Interviewer: The target is head decoration protein, a viral protein: MALGTMKYSEVSAPSDVEILYNSEYVGKALTLDSTAFTSGVCKAGTPMAADGKKAATSGESGSQTSTAVGVLLRDVYEDRPQGTIVIGGYINTAKAQAHSGVTVDAIAKAAMKNVVFM

The starting binder is a nanobody: QVQLQESGGGLVQAGGSLRLSCAASGRTSSILLIGWFRQAPGKEREFVAAIAWRGGSAKYVDSVKGRFTISRDNSKNTVYLEMNSLKPEDTAVYYCGALVRFLPFFDSPEGYDYWGQGTQVTVSS

This is the structural model for those sequences.
């Protein structure tokens, strides 16, 4: 039996980014729309709408709304556009923003009533 | 265990302001959220506001948005509720609670494991 080193020769799965503040969450399956991909990927930490598009904030100052319903848990690739969004739980804001490059706006945060940005 | 102590309640005229404090002690590193709830006589305890113990993310019930501000002083393990433009319907006993375990519905009082004894807020017309 080879000791311990064989794991380095395996093809790694796409990198999981720890966007969760802790390991517990409520997830929901979501098929991502083709518009959600940038260079073939939609990154973990991206706020998502129920229709599988990236969330958008619209309207006039003081009356804006967001389509955000949850935060993408893992990177999703356009050739396999099925993912999971966090609809309840605790997000590590710094890690999610660093990975996705997206700063979740206050309107989107408010729309995701059961998601807490830590 | 976590201990919570509220302070800052009192009698105030309508349109006035109060600042409530919730001082946490004990195993405060286990806290995920501090929530403020209120209970008027004959009513159930209702959600007012919550703040993440880290990061400062805040949530409010619609009836207090724009009037109440929740904040935390990291150096003092204390959460504040600044209450402005107070109305008679804000009259209640205000409680702070600590949420230390995952729950999907942090605006439910049943999910909070630790509570203070409450502080009375009375808004006269």
């Amino acid at each position: 039996m080879a000791l311990g080193t064989m794991k380095y020769s395996e093809v790694s799965a796409p990198s999981d980014v720890e966007i969760l503040y802790n390991s517990e969450y409520v997830g929901k399956a979501l098929t991502l729309d083709s518009t959600a991909f940038t260079s073939g990927v939609c990154k973990a930490g991206t706020p998502m709408a129920a229709d599988g598009k990236k969330a958008a904030t619209s309207g006039e100052s003081g009356s804006q709304t967001s389509t955000a319903v949850g935060v993408l848990l893992r990177d999703v690739y356009e050739d396999r556009p099925q993912g999971t969004i966090v609809i309840g739980g605790y997000i590590n804001t710094a890690k999610a923003q660093a990975h996705s490059g997206v700063t979740v706006d206050a309107i989107a945060k408010a729309a995701m009533k059961n998601v807490v940005f830590m | 265990q976590v201990q919570l102590q509220e302070s800052g309640g009192g009698l105030v005229q309508a349109g006035g302001s109060l600042r409530l404090s919730c001082a946490a002690s004990g195993r405060t590193s286990s806290i995920l959220l501090i929530g403020w709830f209120r209970q008027a006589p004959g009513k159930e305890r209702e959600f007012v506001a919550a703040i993440a113990w880290r990061g400062g993310s805040a949530k409010y019930v619609d009836s207090v948005k724009g009037r109440f501000t929740i904040s935390r002083d990291n150096s003092k393990n204390t959460v504040y509720l600044e209450m402005n433009s107070l109305k008679p319907e804000d009259t209640a006993v205000y409680y702070c609670g600590a949420l230390v375990r995952f729950l999907p519905f942090f605006d439910s009082p049943e999910g909070y494991d630790y509570w203070g004894q409450g502080t009375q807020v009375t808004v006269s017309s």

Where do they meet?

Designer: All structures and binding effects here are computed, not measured. Numbering runs sequentially along each chain, with no antibody scheme. The site spans target strand residues V26, G88 to Y90 and V115 to M118, with loops around Y21 and K113. The binder's CDR1 lies against Y21, Y90 and V116, while CDR2 reaches Y21, F117 and the backbone around M112. CDR3 stretches from the E24 region across to N114.

Interviewer: Trial 1 makes the binder changes L103H, F106P and D107N. What happens?

Designer: All are in CDR3. L103 grazes target Y90, F106 rests on K113, N114 and V116, and D107 has no lasting contact. Computed binding goes up sharply, and this becomes the parent sequence. P106 keeps N114 and V116, H103 still grazes Y90, and N107 stays free. Binder K59 gains contact with K113 and V116, while F102 loses G89 and P104 eases off V26. Proline may stiffen the loop, but no single change can take the credit.

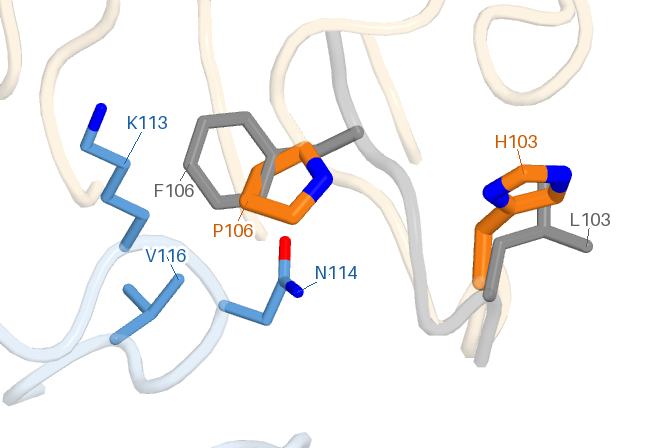
F106P and L103H near target K113, N114 and V116, with old side chains gray, new ones orange and target residues blue. The close-ups each come from a single predicted structure, whose polar contacts are dashed; the description keeps to bonds found in a majority of the models.

Interviewer: And P106H in trial 2?

Designer: P106 sits against target N114 and V116. With histidine the design is predicted to bind far worse. No reliable pose emerges, though the larger ring or a looser backbone could be responsible.

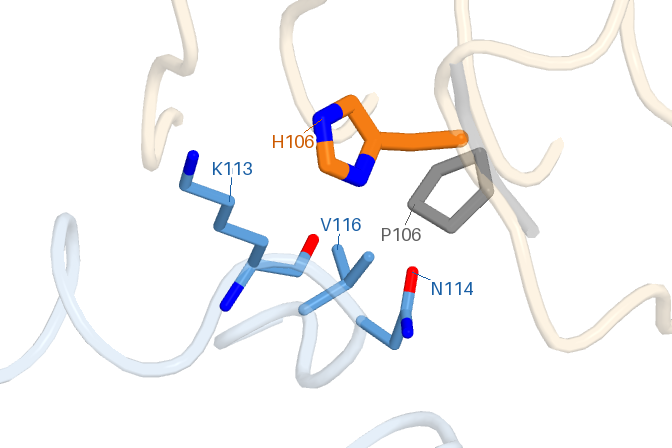
P106H laid onto the parent's pose, beside target K113, N114 and V116.

Interviewer: What about L32F in trial 3?

Designer: L32, in CDR1, touches target Y21 and Y90. The variant is much less likely to bind, by the model. Its placement is uncertain; perhaps a rigid ring fits these tyrosines less well than leucine does.

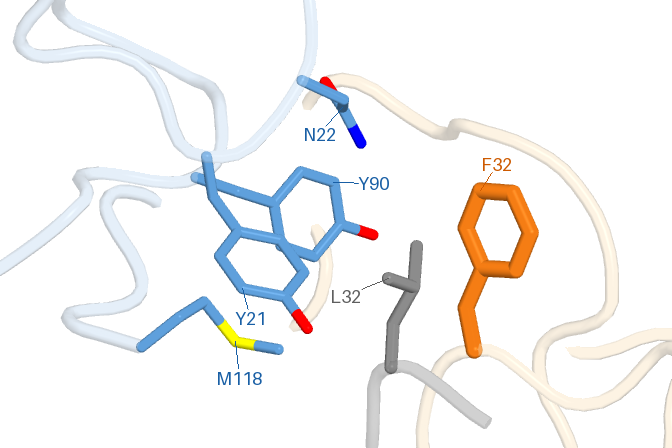
L32F with target Y21, N22, Y90 and M118.

Interviewer: How does K59R fare in trial 4?

Designer: K59, in CDR2, hydrogen-bonds to the target backbone at K109, M112 and V115, and leans on K113 and V116. The arginine version is predicted to bind more tightly and becomes the parent sequence. R59 bonds to the backbone of K113 and V115. Elsewhere, the backbone of binder H103 gains a hydrogen bond to Y90, while L33 loses its Y90 contact. Arginine's flat, charged guanidinium group probably suits the arrangement of backbone carbonyls here.

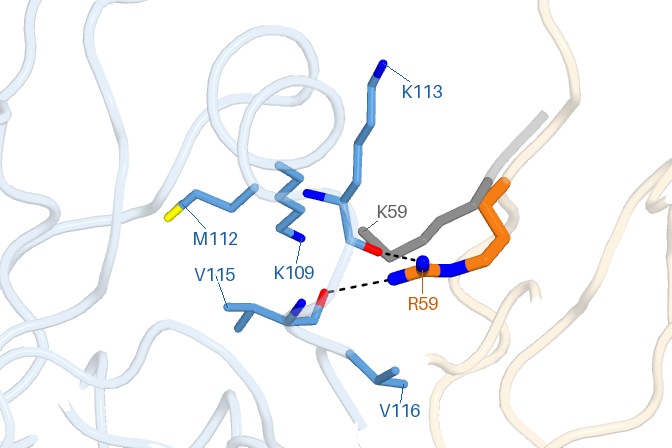
K59R with target K109, M112, K113, V115 and V116.

Interviewer: Trial 5 is R59Q. What follows?

Designer: This replaces the arginine holding the target backbone at K113 and V115. Computed binding goes down steeply. Q59 touches K113 and bonds to its backbone but misses V115, and the bond from H103 to Y90 disappears. Binder K65 also comes close to the like-charged target K113. Glutamine may lack the reach and positive charge that lysine and arginine share.

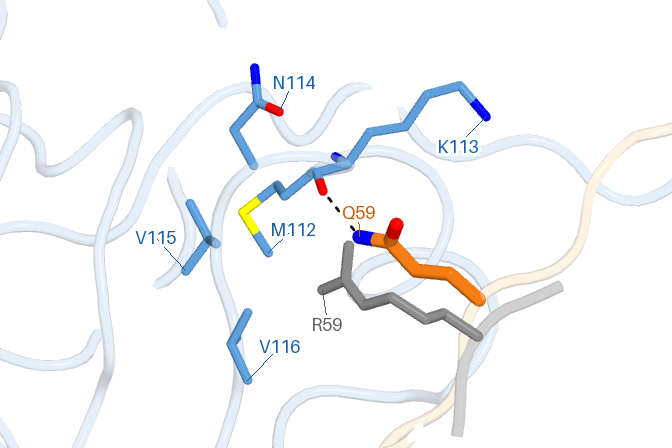
R59Q beside target M112 through V116.

Interviewer: And R59L, H103I and F105T together in trial 6?

Designer: R59 bonds to target K113 and V115, H103 bonds to Y90, and F105 brushes N114. The combination is predicted to bind far more weakly, with no dependable pose. Leucine's side chain cannot form hydrogen bonds, a plausible cost, but the other changes may contribute.

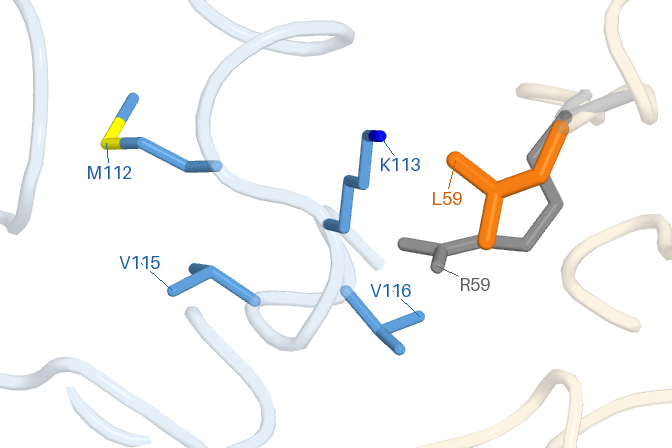
R59L laid onto the parent's pose, near target M112, K113, V115 and V116.

Interviewer: What does P106V do in trial 7?

Designer: Proline contacts target N114 and V116, and the valine variant is predicted to bind worse. V106 keeps V116 and bonds to N114 through its own backbone, but H103 loses its bond to Y90. A compact side chain seems to fit, though without proline's constraint the loop may shift.

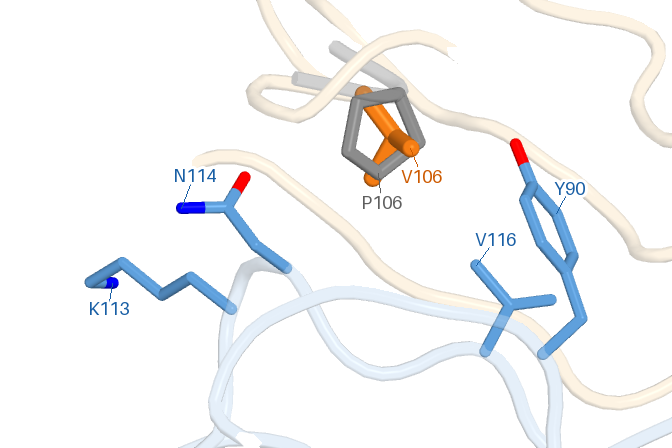
P106V with target Y90, K113, N114 and V116.

Interviewer: How about L33I in trial 8?

Designer: L33, in CDR1, rests on target V116. The change makes binding much less likely, by the model. Yet I33 keeps V116 and adds Y90, so the contacts do not explain the result. Branching nearer the backbone might strain the loop.

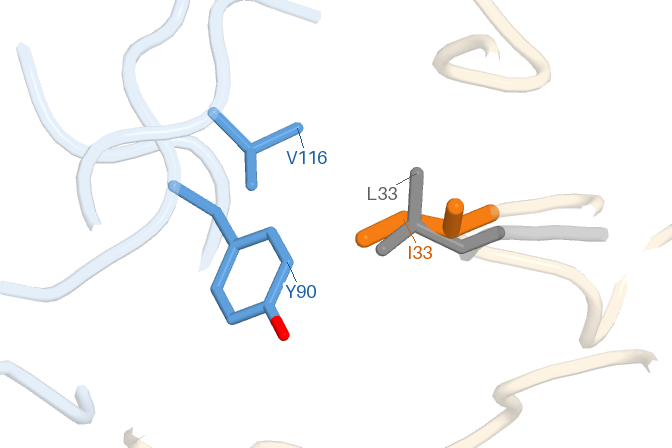
L33I beside target Y90 and V116.

Interviewer: Trial 9 combines G55F, S57N and F105I. What is the result?

Designer: In CDR2, G55 skims target M118 and S57 hydrogen-bonds to the backbone of F117. In CDR3, F105 lightly touches N114. Computed binding goes down a long way, and no convincing pose remains. Larger residues could crowd CDR2 against the target strand, but the effects cannot be separated.

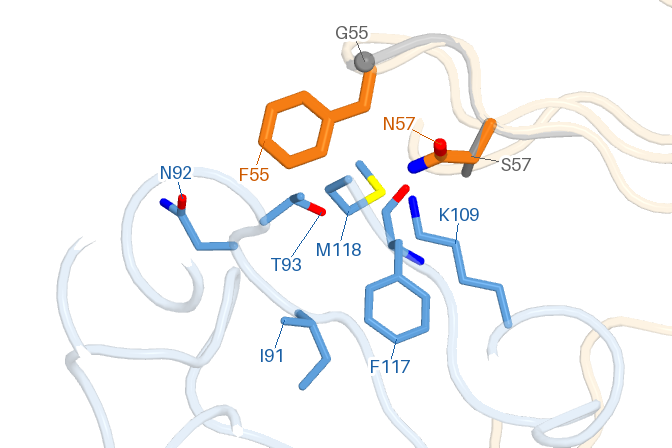
G55F and S57N laid onto the parent's pose, near target I91 to T93, F117 and M118.

Interviewer: And trial 10, with L32R, S57T and H103Y?

Designer: In the parent sequence, L32 lies against target Y21, Y90 and M118, S57 bonds to F117, and H103 bonds to Y90. This variant is predicted to bind much worse. R32 touches N22 and Y90 and forms a salt bridge with E24, but leaves Y21 and M118. T57 keeps the backbone bond and rests on F117, while Y103 only grazes Y90. The salt bridge apparently cannot offset what the changes lose together.

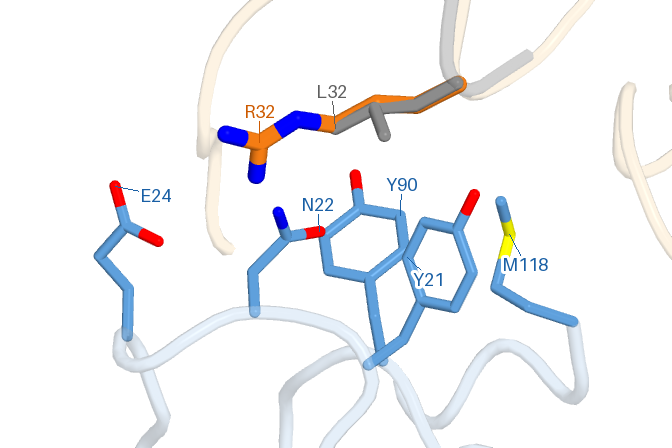
L32R with target Y21, N22, E24, Y90 and M118.

Interviewer: Trial 11 puts P106H into the parent sequence carrying R59. What happens there?

Designer: Proline still meets target N114 and V116, and again the histidine version is predicted to bind far more weakly. It has no trustworthy pose, so R59 does not appear to make this position more forgiving.

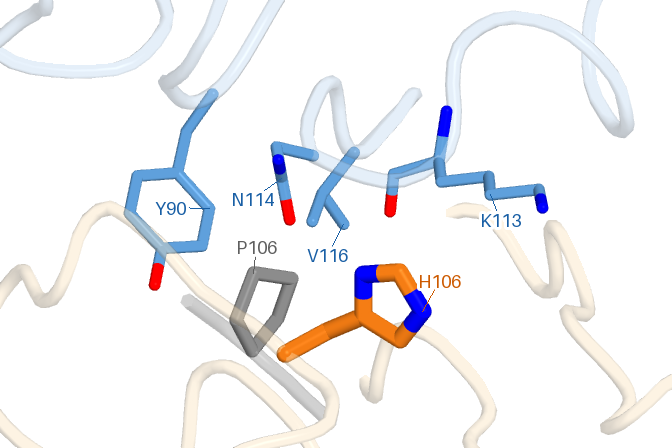
P106H with target Y90, K113, N114 and V116.

Interviewer: What of L33G in trial 12?

Designer: This removes the side chain touching target V116. Computed binding goes down heavily, and the pose is unresolved. Glycine probably leaves a hydrophobic gap and loosens CDR1.

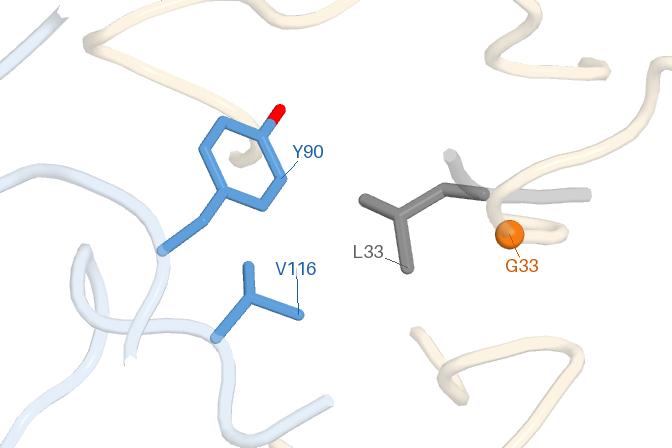
L33G beside target Y90 and V116.

Interviewer: And P106Y in trial 13?

Designer: Tyrosine replaces the proline lying on target N114 and V116. By the model, the design is far less likely to bind, and it cannot be placed with confidence. Since histidine also costs more than valine, bulky rings seem to suit this spot poorly in these parent sequences.

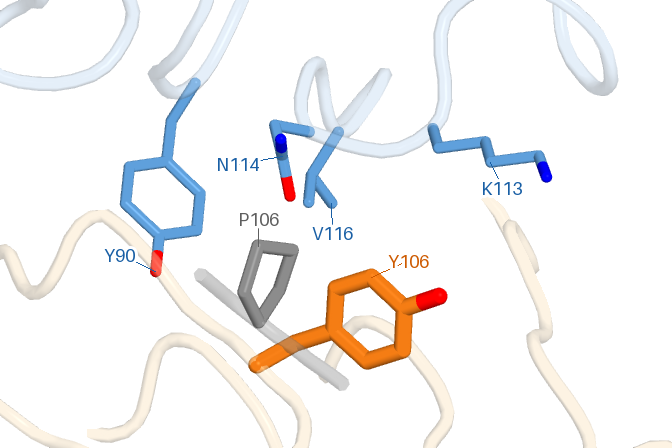
P106Y with target Y90, K113, N114 and V116.

Interviewer: Trial 14 is L32Q. How does it compare?

Designer: L32 contacts target Y21, Y90 and M118. With glutamine, the binder is predicted to bind more weakly. Q32 trades that packing for a hydrogen bond to N22, which probably does not repay the lost hydrophobic contact.

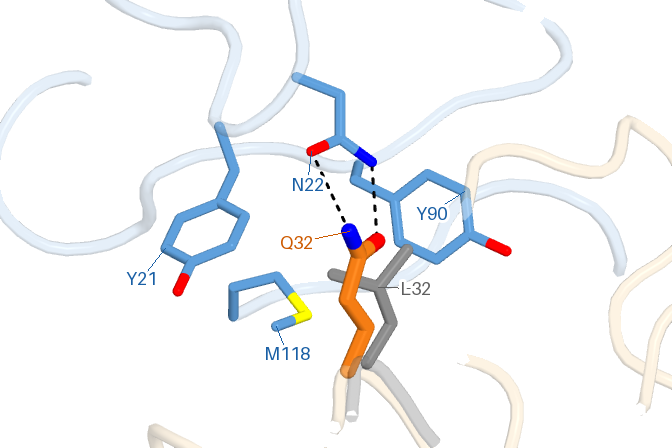
L32Q with target Y21, N22, Y90 and M118.

Interviewer: What does L99M do in trial 15?

Designer: L99, in CDR3, makes only glancing contact with target Y90. Computed binding goes down sharply. The binder adopts a different pose, with M99 against target S39, outside the original site. Leucine may support the shape of CDR3 from within.

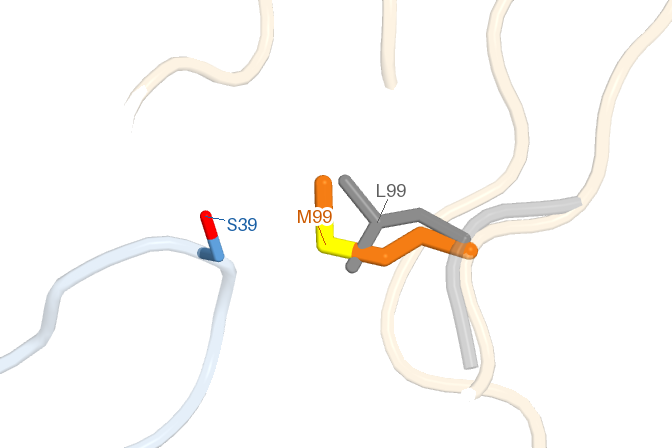
L99M near target S39, with the old binder laid onto the new pose.

Interviewer: And L33Y in trial 16?

Designer: L33 sits on target V116, and the tyrosine variant is predicted to bind far worse. No clear pose results. With isoleucine and glycine also costly, the position seems to need leucine's shape as well as its size.

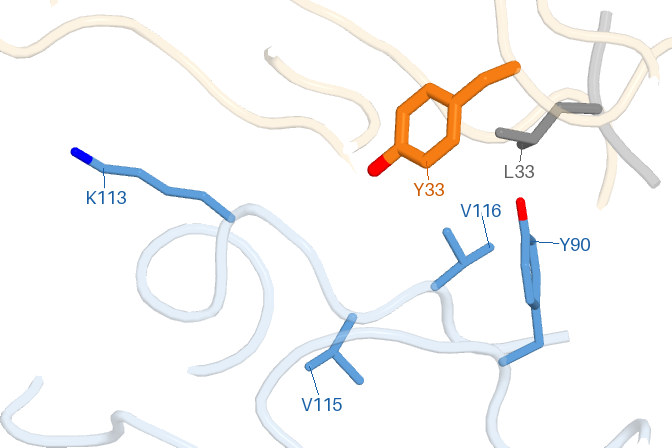
L33Y with target Y90, K113, V115 and V116.

Interviewer: Trial 17 brings R59K, H103S and P106V. What comes of it?

Designer: R59 holds the target backbone at K113 and V115, H103 bonds to Y90, and P106 touches N114 and V116. Binding becomes much less likely, by the model, with no settled pose. K59 and V106 each trail the parent's residue when compared singly, so their costs may add up. The share due to H103S is unknown.

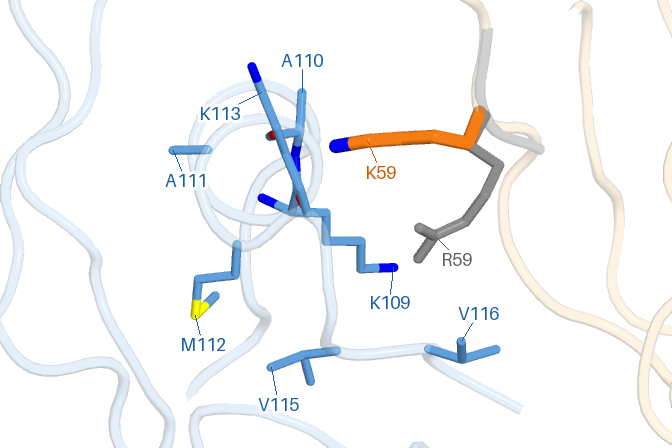
R59K laid onto the parent's pose, near target K109 to K113, V115 and V116.

Interviewer: What about F102W, H103V and P104T in trial 18?

Designer: F102 lies across target E24, Y25 and Y90, H103 bonds to Y90, and P104 brushes V26 and N114. The variant is predicted to bind much more weakly, and its placement is unreliable. A larger ring, branched neighbors and the loss of a proline could together reshape CDR3.

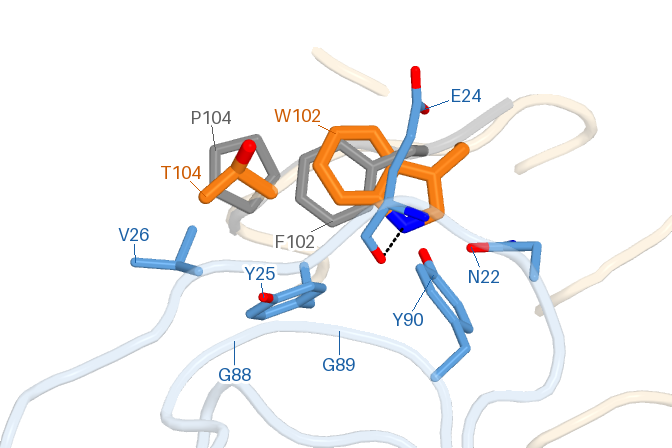
F102W and P104T with target E24 to V26 and G88 to Y90.

Interviewer: Which design comes out best overall?

Designer: The one from trial 4, carrying K59R, L103H, F106P and D107N: QVQLQESGGGLVQAGGSLRLSCAASGRTSSILLIGWFRQAPGKEREFVAAIAWRGGSARYVDSVKGRFTISRDNSKNTVYLEMNSLKPEDTAVYYCGALVRFHPFPNSPEGYDYWGQGTQVTVSS

It is predicted to bind far better than the start, with moderate confidence in the modelled interface.

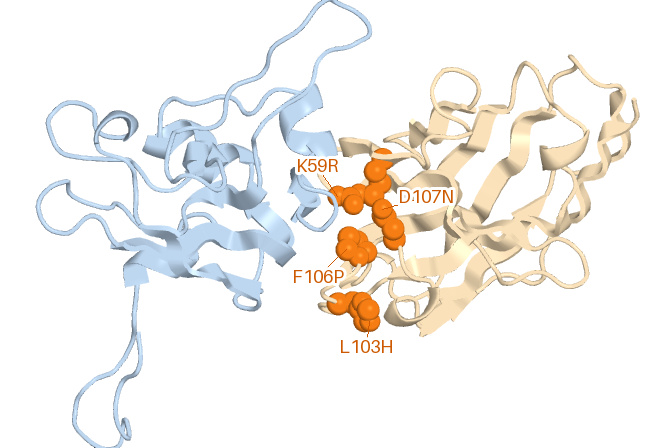
The whole final complex, with the target pale blue, the binder pale orange and side chains that differ from the start as orange spheres.

Interviewer: What does this target want from a binder?

Designer: The predictions favor closely fitted hydrophobic contacts alongside hydrogen bonds to the target's backbone. For packing, that means leucine at binder position 32 against target Y21, Y90 and M118, leucine at 33 against V116, and proline at 106 against N114 and V116. At 59 they favor a long, positive hydrogen-bond donor, arginine over lysine, facing the backbone of K113 and V115.

The best design also has R54 on target Y21, S57 bonded to F117, F102 across E24, Y25 and Y90, and the H103 backbone bonded to Y90, although no trial isolates these positions.

The predictions argue against aromatic rings at 32, 33 or 106, isoleucine or glycine at 33, neutral residues at 59, and trading hydrophobic packing at 32 for a polar contact. They also favor keeping L99, even though it hardly touches the target.